Shaping a minibinder against a Parcubacteria transaldolase

The starting design is a 91-residue minibinder of three helices, set against a transaldolase from the Parcubacteria group. All the structures and outcomes here are computed predictions, and none comes from an assay.

Target: MKIFIDSADINEIKKYLSWGICDGVTTNPTICLKCGVTGGIEGIKKRTIEIAKLIEPRPVSAEVTSEEPKEILKQAREYAQLAENIAVKVTITDGEGNSFLPIIRKLVSEGIKVNVTAMTTFNQAALAAKAIDAGLKENPNAKIPVPNFISIFGGRISEEQGVEQAFKVLKNIRYWLDFHKFKGIEVIVGSIRTPENVELWARTGAHILTIPPEIIAKSLLGARTKETVVQFIDDAKKSMEEIEKQQ

Starting design: MSVFELIEEIEDAVGEFDERNPKDNEEYIKLMNKLDDIIEEYEFRISKAVWKSGSDDEKFNEAVKEIEEEYEEKLEEFLEEFREFDKRYRR

A model of the two together, with the target as the first chain:
Amino acid sequence: MKIFIDSADINEIKKYLSWGICDGVTTNPTICLKCGVTGGIEGIKKRTIEIAKLIEPRPVSAEVTSEEPKEILKQAREYAQLAENIAVKVTITDGEGNSFLPIIRKLVSEGIKVNVTAMTTFNQAALAAKAIDAGLKENPNAKIPVPNFISIFGGRISEEQGVEQAFKVLKNIRYWLDFHKFKGIEVIVGSIRTPENVELWARTGAHILTIPPEIIAKSLLGARTKETVVQFIDDAKKSMEEIEKQQ
Amino acid sequence: MSVFELIEEIEDAVGEFDERNPKDNEEYIKLMNKLDDIIEEYEFRISKAVWKSGSDDEKFNEAVKEIEEEYEEKLEEFLEEFREFDKRYRR
Repeated sequence: MKIFIDSADINEIKKYLSWGICDGVTTNPTICLKCGVTGGIEGIKKRTIEIAKLIEPRPVSAEVTSEEPKEILKQAREYAQLAENIAVKVTITDGEGNSFLPIIRKLVSEGIKVNVTAMTTFNQAALAAKAIDAGLKENPNAKIPVPNFISIFGGRISEEQGVEQAFKVLKNIRYWLDFHKFKGIEVIVGSIRTPENVELWARTGAHILTIPPEIIAKSLLGARTKETVVQFIDDAKKSMEEIEKQQ
Repeated sequence: MSVFELIEEIEDAVGEFDERNPKDNEEYIKLMNKLDDIIEEYEFRISKAVWKSGSDDEKFNEAVKEIEEEYEEKLEEFLEEFREFDKRYRR
């Protein structure tokens, strides 16, 4: 299982990279704003390049900011020219339910990596995987340093249909991808808000969890662990004092 | 409090509740769905502001300020609702 960092903070990404727990990065415009990125789309691009260089060959996801097909294509092509390890986040449909599968297929056929996001059903994930696979077959000689991604909102499925349905969707899409030998496609689970969410979604068979830095920090800590470590230090001090008295 | 400070405070409150309780509570699930809707709407509004402002930083900053004032209020209301839920659950 891989861990992606859901952040645009260079210092936090450097830290988790040095700990050996950063396998990639996901961003969006809101995360960029939170992390102090200014200058709109140009500032977002600049930060995306900085992250891409920092973590290469690991992937960084950047999100398109339009629902217009021509603009999605333009932005995705621009991102792809900035670094080889950028994956472009696109939704499976627009807000009216019109399909972006033709756009996804076209981008992948051009050698552009995608992260198809905002999916809540097995059927959506399967259709996205089919579109990605079609694009890959239309460009069989492309070198692919990073996979394409399908992102499933496990938390949203759980809220609407229960946690068992979320597990079923995630387990079934992973099984389906493996059984039919799809290549170059990995499953991301997002929407992690608590340390308990990390454990819950880790058990679904998804390839990747994308986790906010604050949740990683909370997941490291335990009140009982802190108490135990302090007791070990106190016990060691007591033992050394007794040894010194006998000398 | 800023939108991000409110989200962090909400996440702390939710995490504290989540550590102590099973996730099959229907009111809890409805609250989490409501929180997700607020955050998703906020993210959509920010993304739209990036698109519409282009390279005009002043236009972007003005749009963000208006969006943040709206969502600070929505998130403050949510935090109060969640804290009242938590109090009722503990009784």

The binder's second helix makes most of the contact. Toward one end, D36 forms a salt bridge with target R193, while N33, D37 and E40 engage target R156, and I29 and M32 lie against target E159. Farther along, Y42, E43 and I46 cover target P29, T30 and L33, and V50 and W51 settle around target T65. From the first helix, F4 rests on target T30, L33 and K34, and D12 pairs with target K218.

Every swap is in the binder, and each design is compared with the parent, the best design so far.

The first design combines K23M and M32Q, for a large predicted loss. Loop position 23 has no lasting hold on the target with either side chain. M32 had leaned on target E159, but the more polar glutamine loses that contact, and the binder shifts, pulling W51 off target E71.

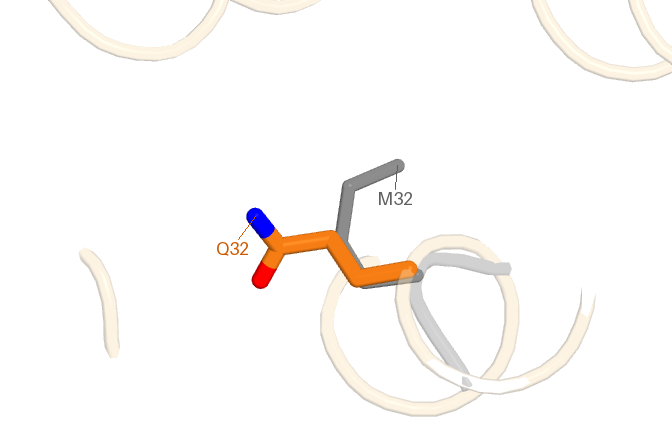
M32Q with the old binder laid onto the new pose and no target residue close enough to draw; close-ups show old side chains in gray, new ones in orange and target residues in blue. Each close-up shows one of several predicted models, with close polar atoms joined by dashes; the text follows the consensus of the predictions, so the two can differ.

Pairing M32Q with V64A also brings a large predicted loss. The binder has no reliable placement, so its new contacts are unknown. Alanine offers less surface than the third-helix valine that touched target L33, though the recurrence of M32Q casts suspicion on position 32.

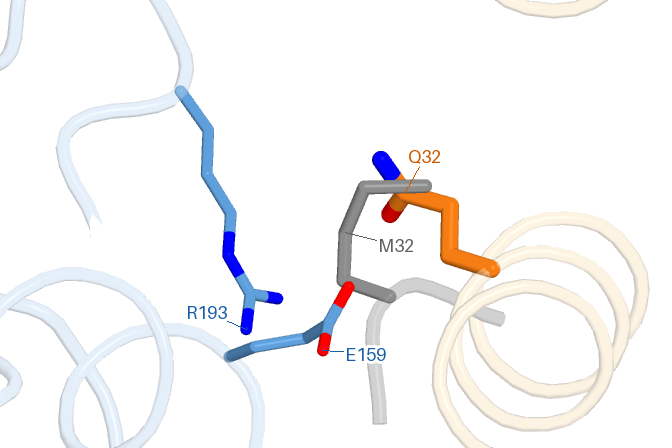
M32Q beside target E159 and R193.

F4Q with G54H comes out as a predicted loss. Where the phenyl ring spanned target T30, L33 and K34, glutamine keeps only K34, probably leaving nonpolar surface uncovered. Loop residue G54 had grazed target G40 and I41, and histidine finds no steady partner.

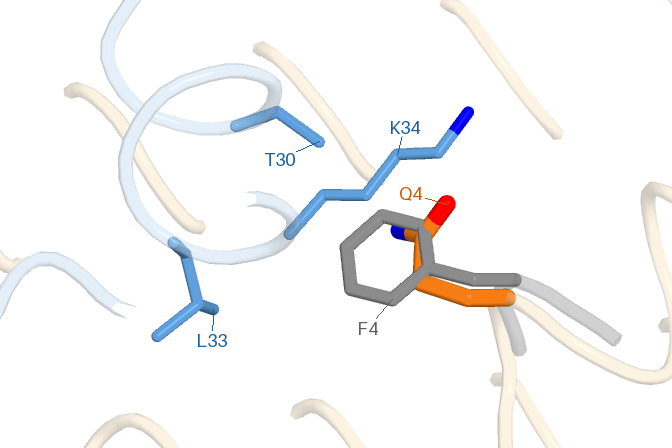
F4Q with target T30, L33 and K34.

Next come D36L, D37A and Y42K, and the predicted loss is large. The two aspartates had formed salt bridges with target R193 and R156, which leucine and alanine cannot do. Lysine also replaces a ring that lay on target T30. The resulting pose is uncertain, and any of these swaps could be responsible.

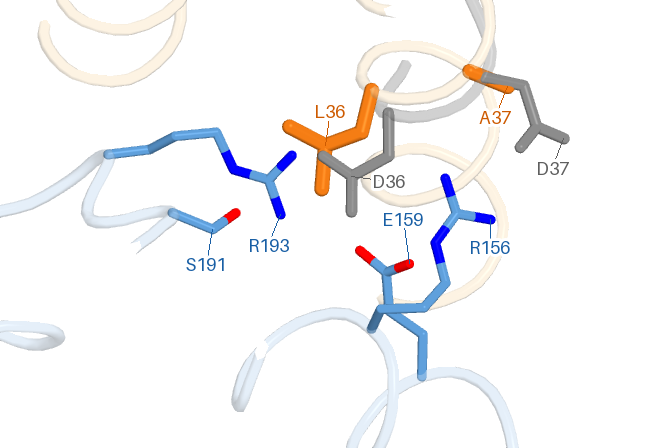
D36L and D37A laid onto the parent's pose, with target R156, E159, S191 and R193.

D18L and W51P together give a large predicted loss. D18 only brushed target T194, whereas W51 covered target T65, S66 and E71. No dependable pose emerges. Proline seems the likelier cause, since it removes a broad ring and lacks the backbone NH that a helix uses for hydrogen bonding.

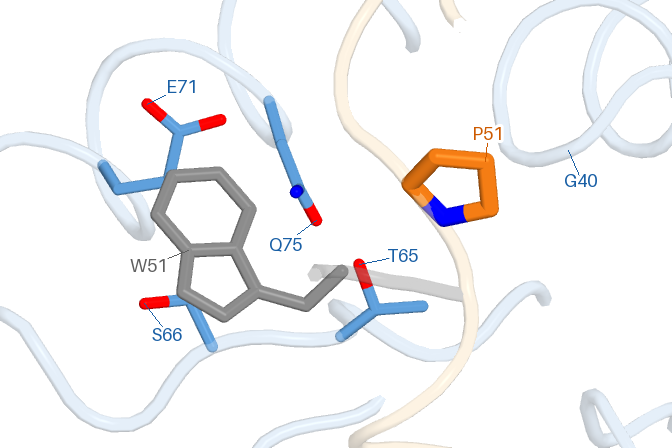
W51P near target G40, T65, S66, E71 and Q75.

With D18S, E43G and D57Y, the result is a large predicted loss. The binder's position is unresolved. Serine alters only a faint contact with target T194, but glycine removes the side chain resting on target T30 and may loosen the second helix. Tyrosine adds bulk where D57 sat against the target loop at G39.

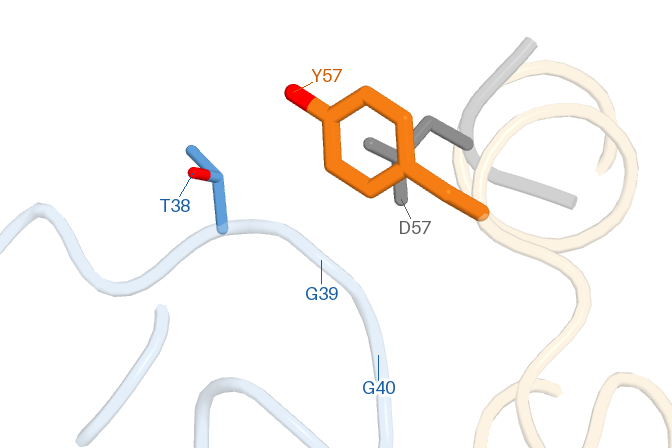
D57Y by target T38, G39 and G40.

A design carrying F4H, M32G and L35F shows a large predicted loss. L35 had no regular target partner, but the other swaps put a more polar ring by target L33 and remove the side chain beside target E159. Without a trustworthy pose, their effects cannot be separated.

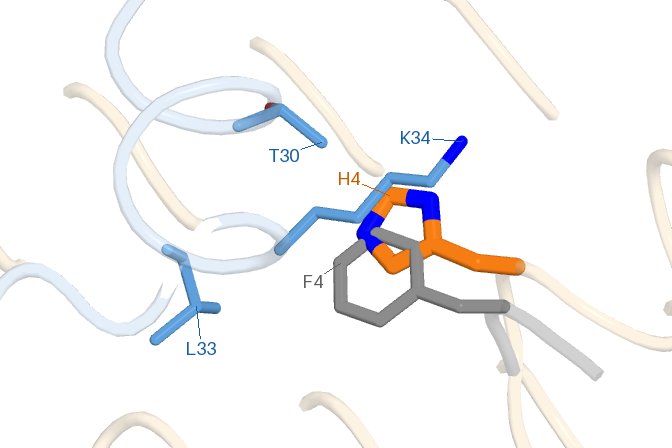
F4H alongside target T30, L33 and K34.

F4L, E11S and V64I add up to a large predicted loss. Serine removes a negative charge near target E214 and hydrogen-bonds to the backbone of target R193. However, leucine keeps only target K34 from the phenylalanine's patch, isoleucine scarcely reaches target L33, and W51 slips off target S66. Although F60 now meets target L33, the result suggests that position 4 needs the right shape as well as nonpolar character.

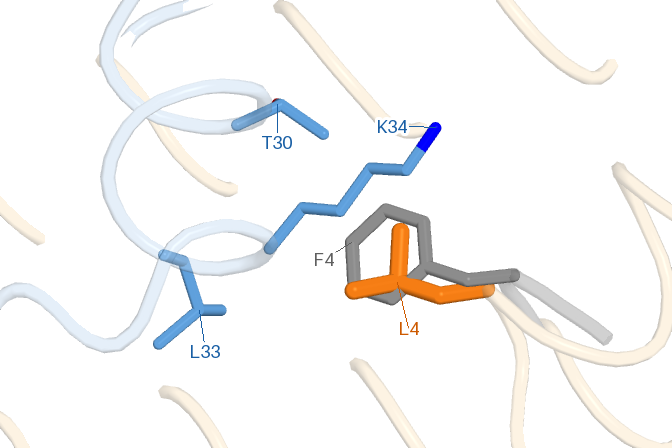
F4L facing target T30, L33 and K34.

Swapping in D18E and E19G produces a predicted loss. Position 18 skims target T194 before and after, and position 19 has no stable contact either way. The contacts do not explain this, though glycine may weaken the first helix.

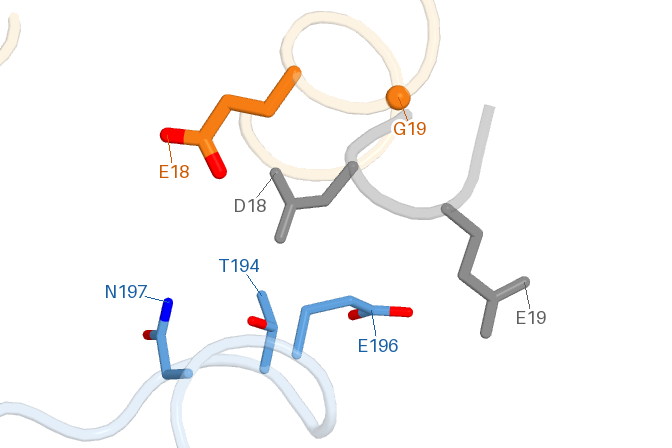
D18E and E19G near target T194, E196 and N197.

For I46W with E68Y, the prediction is a large loss. I46 fitted against target P29 and L33, and E68 lay at the fringe of L33. Larger rings may crowd that surface, but the pose is too uncertain to show it.

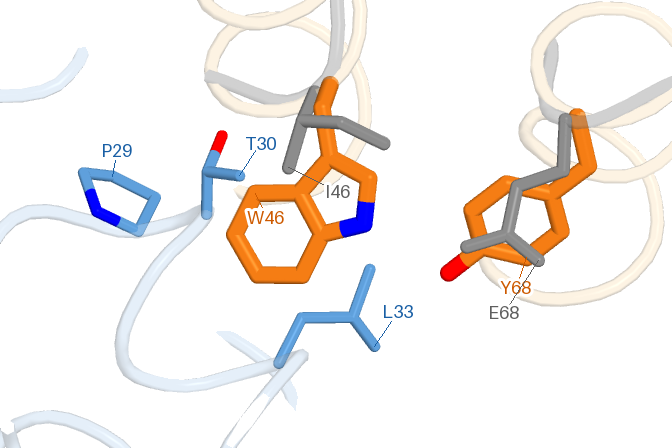
I46W and E68Y laid onto the parent's pose, with target P29, T30 and L33.

D18I, K23Y and M32E lead to a predicted loss. Isoleucine gives up the light touch on target T194, and tyrosine finds no lasting partner. Glutamate at 32 still lies against target E159, but now sets one negative charge beside another, a plausible penalty. The salt bridge from D12 to target K218 also disappears.

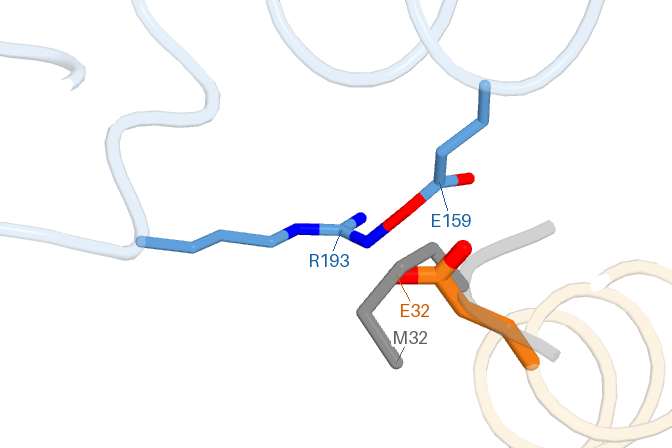
M32E next to target E159 and R193.

K23Y with W51F leaves the prediction essentially unchanged. This time Y23 hydrogen-bonds to target N197 and lies against target L200. Phenylalanine keeps the tryptophan's contacts with target T65, S66 and E71, so a smaller ring appears sufficient. The parent stays as it is.

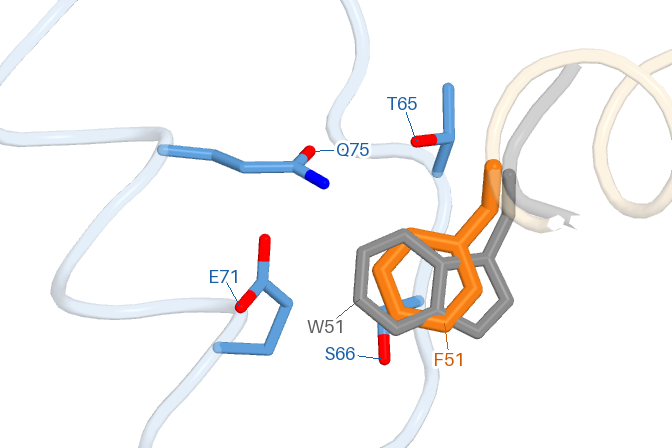
W51F with target T65, S66, E71 and Q75.

Combining F4S and E11K results in a large predicted loss. Lysine might be expected to suit nearby target E214 better than glutamate did, but serine is too small to replace the ring over target T30, L33 and K34. No convincing pose is available to check either idea.

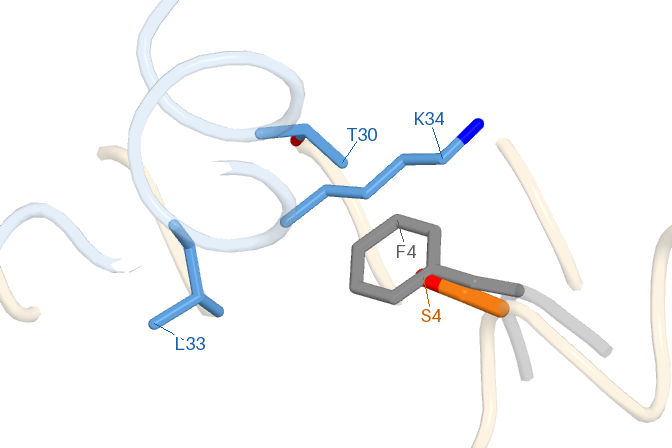
F4S opposite target T30, L33 and K34.

F4Y plus L35F registers a predicted loss. Tyrosine stays against target K34 and hydrogen-bonds to its backbone, yet lets go of T30 and L33. Position 35 picks up only a glancing contact with target R193. The hydroxyl may draw the ring away from the surface that phenylalanine covered.

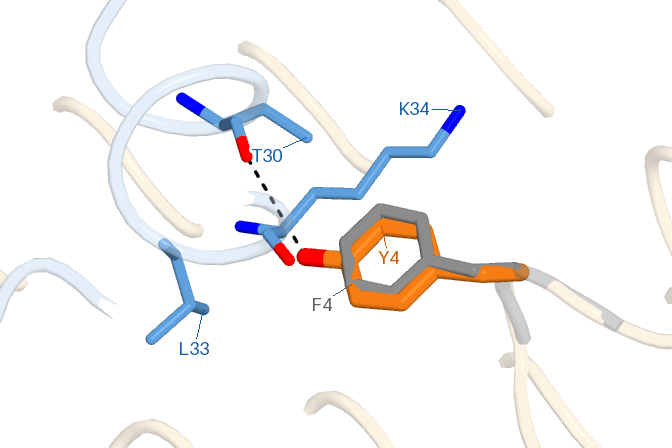
F4Y beside target T30, L33 and K34.

E40Q, E43D and E68N together make little predicted difference. Glutamine trades the salt bridge with target R156 for a faint touch, and asparagine drops a marginal contact with target L33. Aspartate stays against target T30 and adds a hydrogen bond to it. These effects may cancel or each be small, and the swaps are not kept.

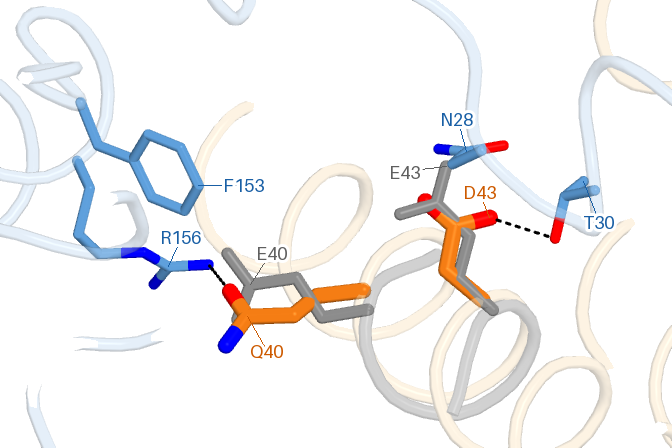
E43D and E40Q among target N28, T30, F153 and R156.

The combination of L35H, Y42I and I46L yields a large predicted loss. Histidine makes a position without steady target contact more polar, while the other swaps reshape the surface that met target P29, T30 and L33. Those two remain nonpolar, so fit may matter, but the binder cannot be placed with confidence.

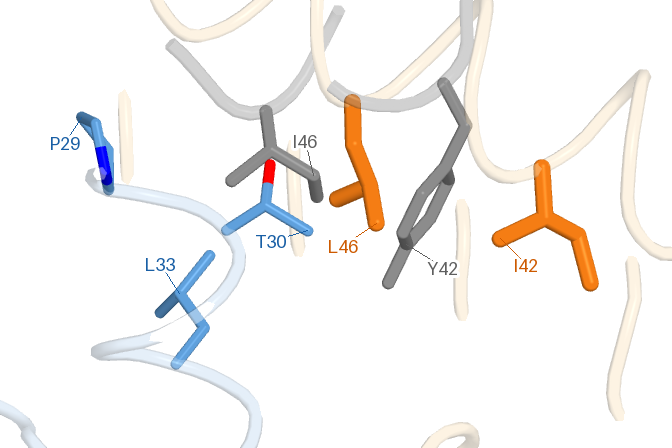
I46L and Y42I with target P29, T30 and L33.

K23M, I29L and W51F deliver a predicted gain. Methionine lightly touches target S158, leucine keeps the contact with target E159, and phenylalanine again covers target T65, S66 and E71. So little changes that the contacts do not explain the gain, especially as E19 now approaches the like charge of target E196. All three swaps carry into the new parent. K23M's presence here also points toward M32Q as the trouble in the first design.

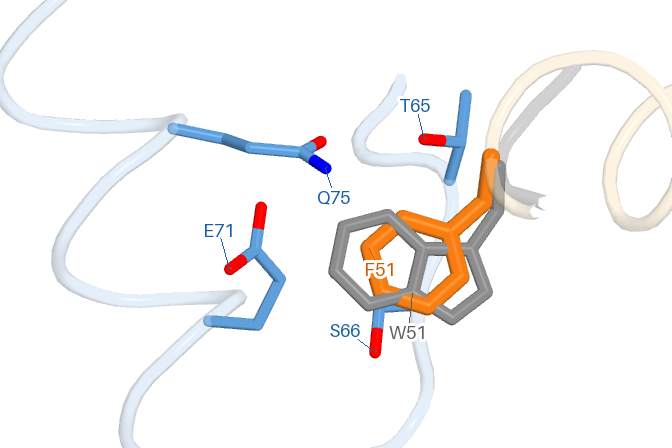
W51F against target T65, S66, E71 and Q75.

On that parent, E11N and N33G give a predicted gain. E11, which in this parent forms a salt bridge with target R193, becomes an asparagine that simply rests against it. N33 had hydrogen-bonded to target R156 and touched target E159, while glycine bonds to R156 through its backbone. Removing the side chain may let the helix sit closer, but neither swap is tested alone. Both are kept.

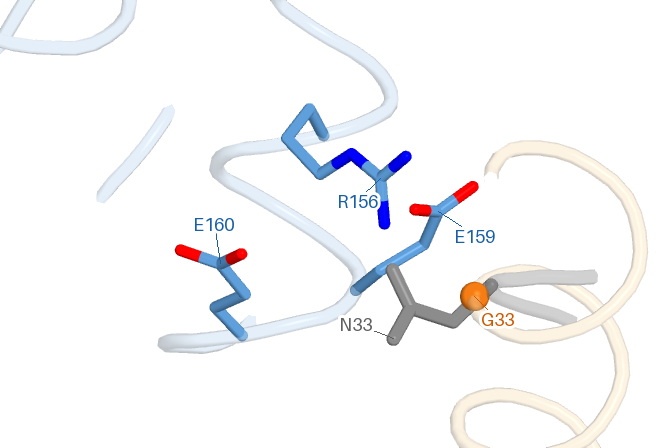
N33G near target R156, E159 and E160.

The best design overall carries E11N, K23M, I29L, N33G and W51F. It is a large predicted gain over the start, with a confidently modelled interface. In it, binder V14 and D18 meet target T194, M23 lies against target L200, and L35 joins the contacts with target R193.

Final design: MSVFELIEEINDAVGEFDERNPMDNEEYLKLMGKLDDIIEEYEFRISKAVFKSGSDDEKFNEAVKEIEEEYEEKLEEFLEEFREFDKRYRR

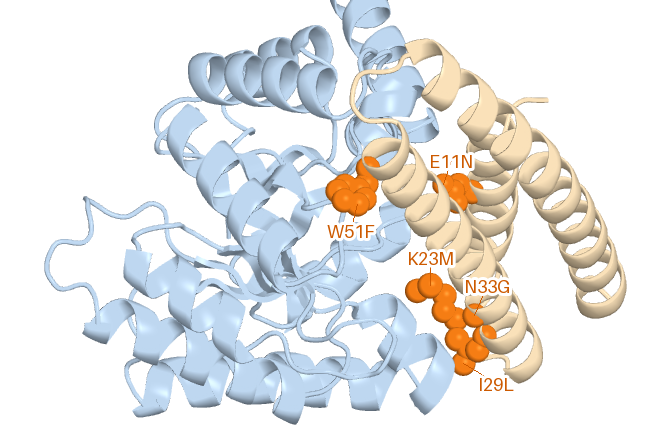
The final complex, with the target in pale blue, the binder in pale orange and the side chains that differ from the start as orange spheres.

Because the swaps come in groups, the lessons for single positions are inferences. The predictions favor close, largely nonpolar cover over target P29, T30 and L33, supplied by binder F4, Y42 and I46, with F60 alongside. Phenylalanine at 4 has the most consistent support, since every design that replaces it is a predicted loss. Around target T65, they favor V50 and an aromatic ring at 51, where phenylalanine is enough.

On the charged part of the site, the predictions favor acidic D36 and D37 facing target R193 and R156, and D12 facing target K218. The E40 salt bridge looks more negotiable, and neutral asparagine at 11 and glycine at 33 both fit the best design. Beside target E159, the preference is for uncharged, flexible or aliphatic side chains, with leucine at 29 and methionine at 32. The changes to avoid are polar or acidic replacements at 32, proline at 51, removing the D36 and D37 charges together, and reshaping the side chains around target L33, even for the sake of a new hydrogen bond.